Q: This site includes an aspartate at the very end of the target chain. What are the two proteins?

The target, a DUF3248 domain-containing protein: MDDTLRHQIDLAAFPADVQVTHVPGPGVVLRATREGRGLELQVTPDAQRIYGEGPALSAALAQLKQAAAQGLPEAHPDGSFERLVFIGD

The starting minibinder, 89 residues long: GFVRRLRALGAAGDIEGAVELKLDNLADYLTDAERERFRALAAEYAALPLSQIEKDFVYGQIFFEVRPLLKQRYGARGYRAIFRKVIAQ

Predicted complex (target, then binder):
Amino acid sequence: MDDTLRHQIDLAAFPADVQVTHVPGPGVVLRATREGRGLELQVTPDAQRIYGEGPALSAALAQLKQAAAQGLPEAHPDGSFERLVFIGD
Amino acid sequence: GFVRRLRALGAAGDIEGAVELKLDNLADYLTDAERERFRALAAEYAALPLSQIEKDFVYGQIFFEVRPLLKQRYGARGYRAIFRKVIAQ
Repeated sequence: MDDTLRHQIDLAAFPADVQVTHVPGPGVVLRATREGRGLELQVTPDAQRIYGEGPALSAALAQLKQAAAQGLPEAHPDGSFERLVFIGD
Repeated sequence: GFVRRLRALGAAGDIEGAVELKLDNLADYLTDAERERFRALAAEYAALPLSQIEKDFVYGQIFFEVRPLLKQRYGARGYRAIFRKVIAQ
């Protein structure tokens, strides 16, 4: 995991029982998981271009943290997680 | 345009300038009180001895707070239209 990404995740201060990881995909894809539930958020190259890599990542982490606080969705039947796209909208 | 100016302010670490630029471009969609609240929040963080990573983080966090306000007021489609108009400036 990139040092900047790790630092931003640390600053976001997710609850201790939520794991946040960087997973493969276009742009930067973050996955938040808790006890078999999870959500992925893809920060697109367009979001990175518009806001800068750091600010786009920060805003995406805020969205992911809010989702974790509201309740992470269950995994799909095939074991994959729902993935949302963050383009700044 | 807006994106170029926003990127320059972010690169300079000018949190207040970046927030002000965004608020100016959203003036038709936010109340004076809301704009003053976000402006004051940016000023509060700008008074801290933040690293560049922390400045990027704070700016992204403030952006995230504006986003749900506009989505609630104008709906997801309305917010997207506003966003696209602003980034096309």

And how do they meet?

A: That aspartate, the target's Asp89, lies among the binder's Arg67, Lys71 and Arg80. Binder helix 4 runs along the target helix bearing Pro55, Ser58 and Ala62, while helices 1 and 5 reach the target's Ile50 and Tyr51. All structures and outcomes here are a model's in silico predictions, not measurements.

Q: What does D56V/K71N do to the starting binder?

A: Predicted affinity decreases sharply. In helix 4, Asp56 originally rests on the target's Gly54 and Pro55, and Lys71 hydrogen-bonds to its Asp89 backbone. The mutant cannot be placed reliably, so neither mutation can be singled out.

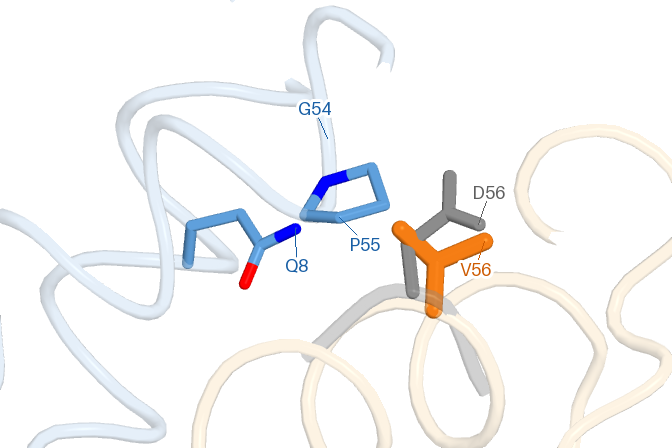
D56V beside the target's Gln8, Gly54 and Pro55, with the old side chain gray, the new one orange and target residues blue. Each close-up shows one of several predicted models, with close polar atoms joined by dashes; a bond that most other predictions lack is treated as absent in the text.

Q: And F64R/Y79F?

A: Computed binding goes far down, leaving no trustworthy pose. Arginine puts a charge where the binder's Phe64 covers the target's Ala62, Gln63 and Gln66. In helix 5, Y79F removes the hydroxyl that can bond to the target's Gly88 backbone. Either change could be costly.

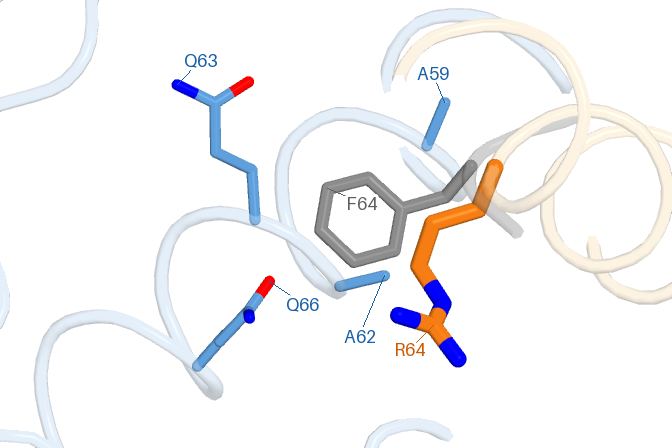
F64R with the target's Ala59, Ala62, Gln63 and Gln66.

Q: How about F64V/F83I?

A: This design is inferior by the score. Val64 touches the target's Ala59 and Ala62 but no longer reaches its Gln63 or Gln66. In helix 5, Phe83 lies against the target's Tyr51, Gly88 and Asp89, whereas Ile83 only grazes Tyr51. The smaller side chains probably cover too little surface.

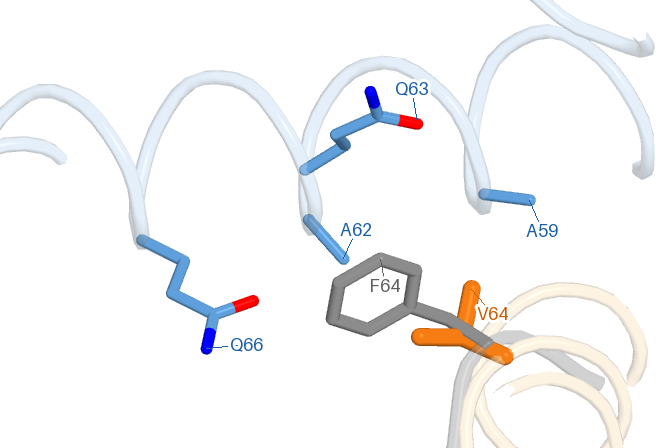
F64V facing the target's Ala59, Ala62, Gln63 and Gln66.

Q: What happens with Y59M/F64Y?

A: The modelled interface improves, and this becomes the current lead. The binder's Tyr64 keeps a ring against the target's Ala62 and Gln63, also meets Ala59, and hydrogen-bonds to Gln66. Met59 only brushes the target's Pro55, where Tyr59 sat. A ring with a polar tip plausibly suits alanines bordered by glutamines, though the two mutations are not tested separately.

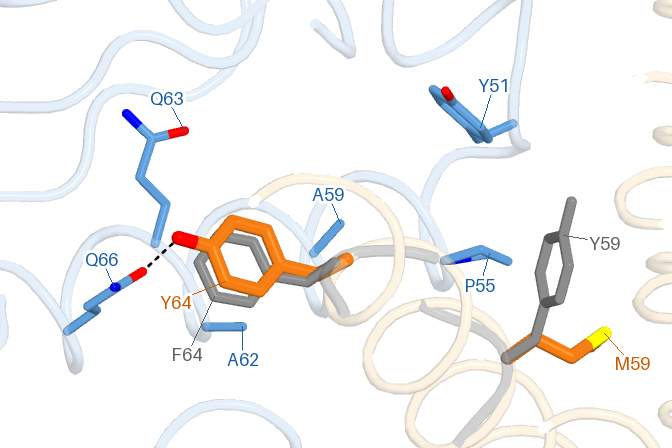
F64Y and Y59M with target residues including Pro55, Ala62, Gln63 and Gln66.

Q: What does adding Y79V/K85R do?

A: Predicted affinity increases, so both helix 5 mutations join the current lead. Tyr79's contact with the target's Asp89 goes, and neither new residue touches the target steadily. Helix 1 changes partners, however: Phe2 meets the target's Ile50, Val3 moves from Ile50 to Arg49, and Arg7 trades the target's Arg49 and Tyr51 for a salt bridge with Glu53. The gain may come from that resettling.

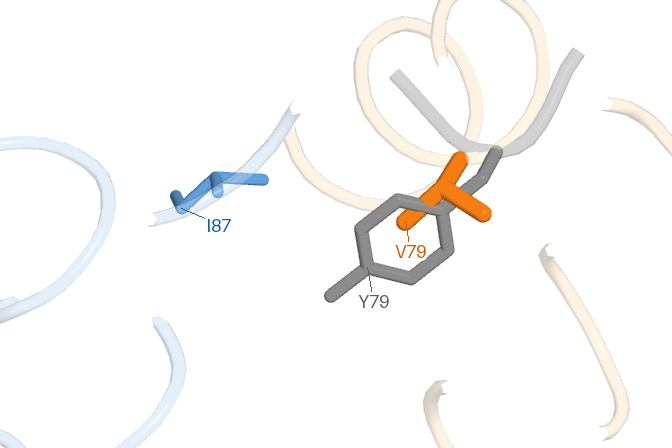
Y79V near the target's Ile87, with the old binder laid onto the new pose.

Q: How does I53N/K71N fare?

A: The modelled interface deteriorates badly. In helix 4, Asn53 keeps isoleucine's contact with the target's His7 and adds hydrogen bonds to His7 and Gln8. Asn71 still bonds to the target's Asp89 backbone but loses lysine's packing there. These contacts hardly explain so large a drop, although losing isoleucine's nonpolar surface may matter.

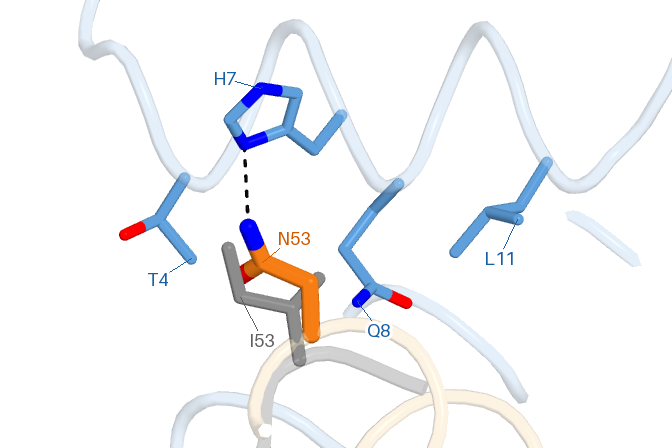
I53N among the target's Thr4, His7, Gln8 and Leu11.

Q: And Q72R alone?

A: Computed binding goes down. Neither glutamine nor arginine at this helix 4 position has a lasting contact with the target, so the contacts offer no explanation.

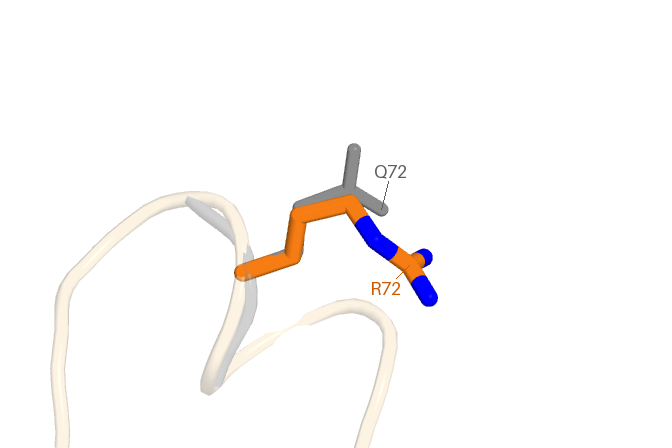
Q72R, with no target residue close enough to draw.

Q: What about Q61I/R80E?

A: It is far inferior by the score, with no dependable pose. The binder's Gln61 hydrogen-bonds to both the side chain and backbone of the target's Ser58, which isoleucine's side chain cannot do. The binder's Arg80 bonds to the target's Gly88 backbone, and glutamate would bring negative charge near Asp89. Both are plausible causes.

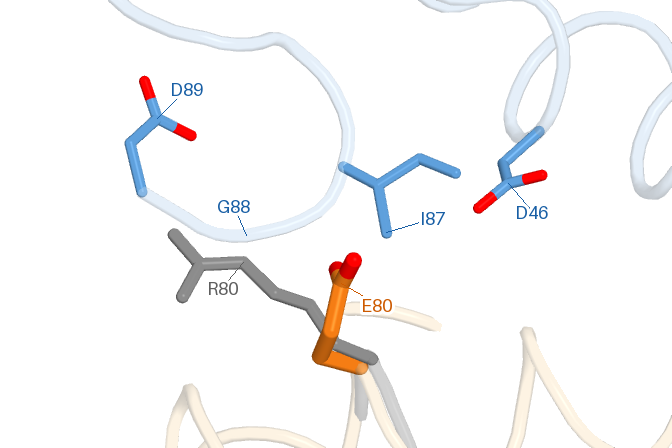
R80E near the target's Asp46, Ile87, Gly88 and Asp89, with the variant laid onto the earlier design's pose.

Q: What comes of K71D/F83M?

A: Predicted affinity decreases steeply. Asp71 gives up lysine's hold on the target's Asp89 and may repel it. Met83 touches that aspartate instead of the target's Ile50 and Ile87, the nonpolar partners of Phe83 in the current lead. Helix 1 also loses its salt bridge to the target's Glu53.

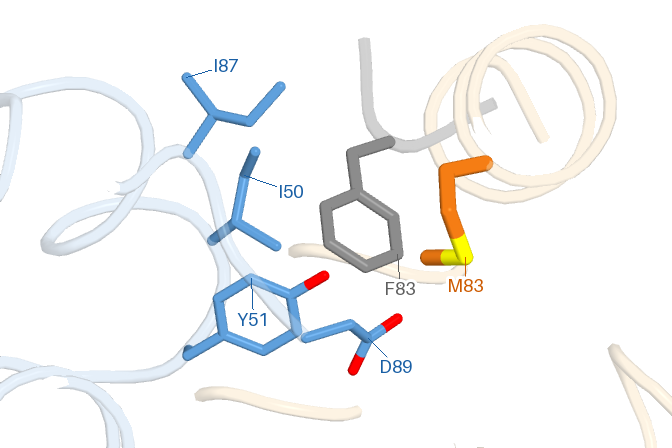
F83M with the target's Ile50, Tyr51, Ile87 and Asp89.

Q: And F83A/V86L?

A: Computed binding is about level, and the current lead stays. Ala83 still touches the target's Ile50 but not its Ile87, while Leu86 meets Ile50 as valine does. The ring at 83 seems dispensable here, though the larger leucine may compensate.

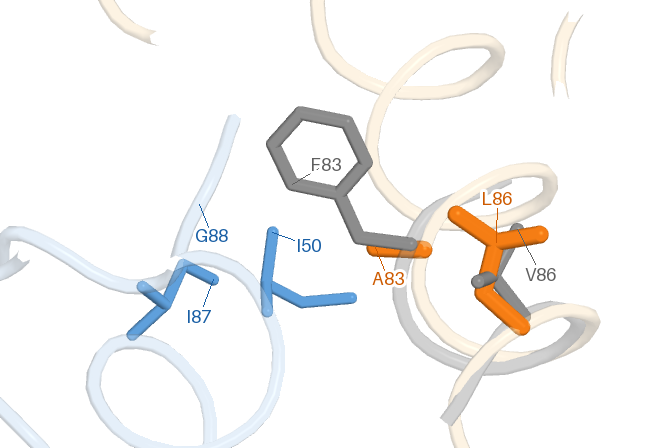
F83A and V86L beside the target's Ile50, Ile87 and Gly88.

Q: What does K71V do?

A: Predicted affinity is essentially unchanged, and the mutation is not kept. Valine loses lysine's hydrogen bond and packing with the target's Asp89, and the binder's Arg67 loses its salt bridge there. Those contacts apparently count for little, so the earlier drops involving Lys71 likely reflect the accompanying mutations or the particular replacement.

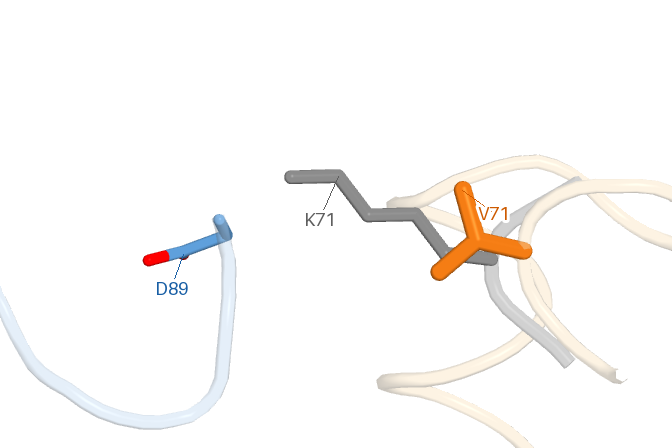
K71V and the target's Asp89.

Q: How about G60M?

A: Computed binding goes down drastically, and no reliable pose emerges. The binder's Gly60, in helix 4, lightly touches the target's Tyr51, Pro55, Ser58 and Ala59. The helices probably approach too closely there to admit methionine.

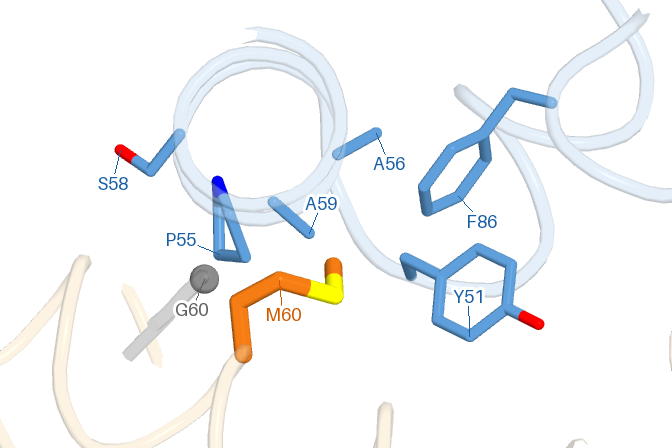
G60M amid target residues including Tyr51, Pro55, Ser58 and Ala59.

Q: And G60V/F63M?

A: This design is far inferior by the score, and its placement is uncertain too. Branched valine may crowd the same tight spot, while methionine replaces the binder's Phe63 ring against the target's Tyr51. Crowding would agree with G60M, but F63M could contribute.

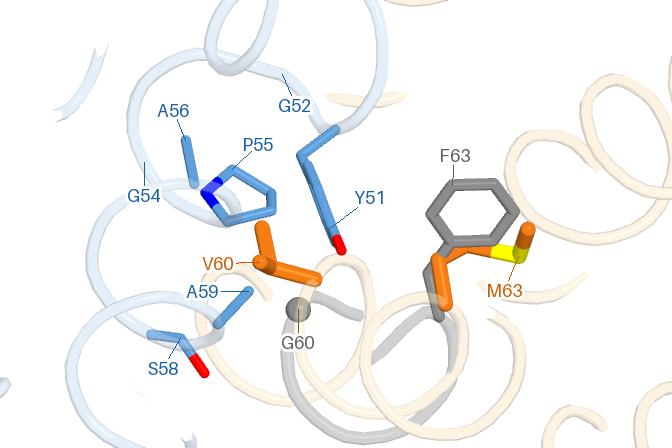
G60V and F63M near the target's Tyr51, Pro55, Ser58 and Ala59, with the variant laid onto the earlier design's pose.

Q: What happens with P68D?

A: It is predicted to stabilize the complex and enters the current lead. The binder's Pro68 has no steady target partner, whereas Asp68 hydrogen-bonds to the target's Gln66. That bond may explain the gain, as may relieving helix 4 of a proline. It comes despite lost contacts from the binder's Tyr64 to the target's Phe86, and the loss of Arg67's salt bridge to the target's Asp89.

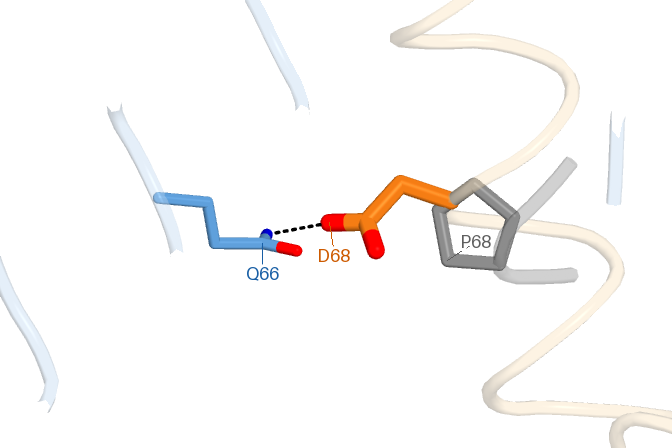
P68D next to the target's Gln66.

Q: What about D56T/Y64N?

A: The modelled interface deteriorates greatly. Thr56 retains aspartate's contacts with the target's Gly54 and Pro55. Asn64 still touches the target's Ala59 and Ala62 but bonds to Gln63 instead of Gln66, and the binder's Lys22 and Val86 lose their packing against the target's Ile50. Losing the ring is a likely cause, consistent with the Arg64 and Val64 designs, although each carries a second mutation.

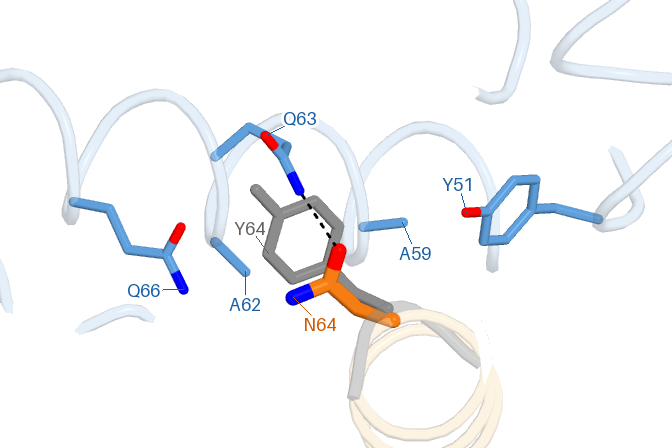
Y64N with the target's Tyr51, Ala59, Ala62, Gln63 and Gln66.

Q: And F63R/K71Y?

A: The pair is predicted to destabilize the complex severely. Arg63 keeps phenylalanine's contact with the target's Tyr51 and adds a salt bridge to Asp89, while Tyr71 loses lysine's faint touch on that aspartate. Helix 1 rearranges its contacts, losing its bridge to the target's Glu53. Partly burying a charge at 63 may cost more than the new pairing returns.

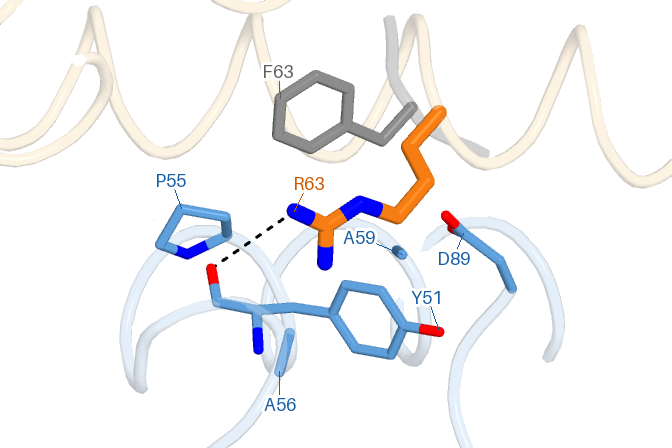
F63R among the target's Tyr51, Pro55, Ala56, Ala59 and Asp89.

Q: Which design is best overall?

A: The one carrying Y59M/F64Y/P68D/Y79V/K85R. It is far superior to the start by the score, and its interface is predicted with confidence.

Its sequence: GFVRRLRALGAAGDIEGAVELKLDNLADYLTDAERERFRALAAEYAALPLSQIEKDFVMGQIFYEVRDLLKQRYGARGVRAIFRRVIAQ

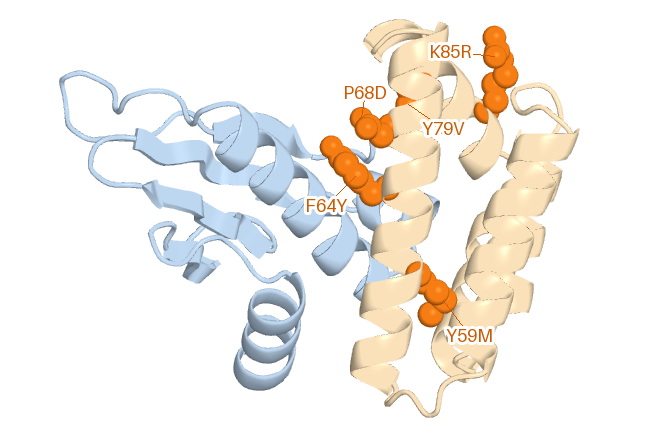
The whole final complex, target pale blue and binder pale orange, with side chains that differ from the start as orange spheres.

Q: So what does this target want from a binder?

A: The predictions favor a closely fitted helix 4, with glycine at binder position 60, tyrosine at 64 over the target's Ala59 and Ala62, and aspartate at 68 joining that tyrosine at the target's Gln66. They also support keeping the binder's nonpolar Ile53 by the target's His7, polar Gln61 by its Ser58 and aromatic Phe63 by its Tyr51. Of these positions, only 60 and 68 are tested alone. The binder's Phe57 covers the target's Leu11 and Ala12 but is never varied.

Around that core, the best model sets nonpolar side chains from helices 1 and 5 against the target's Ile50, and pairs the binder's Arg7 and Arg80 with the target's Glu53 and Asp89, respectively. Binder positions 71 and 83 tolerate some substitutions. The predictions disfavor bulk at 60, arginine at 72 and, less certainly, ring loss at 63 or 64 and acidic residues near the target's Asp89. An added hydrogen bond or salt bridge does not by itself ensure higher predicted affinity.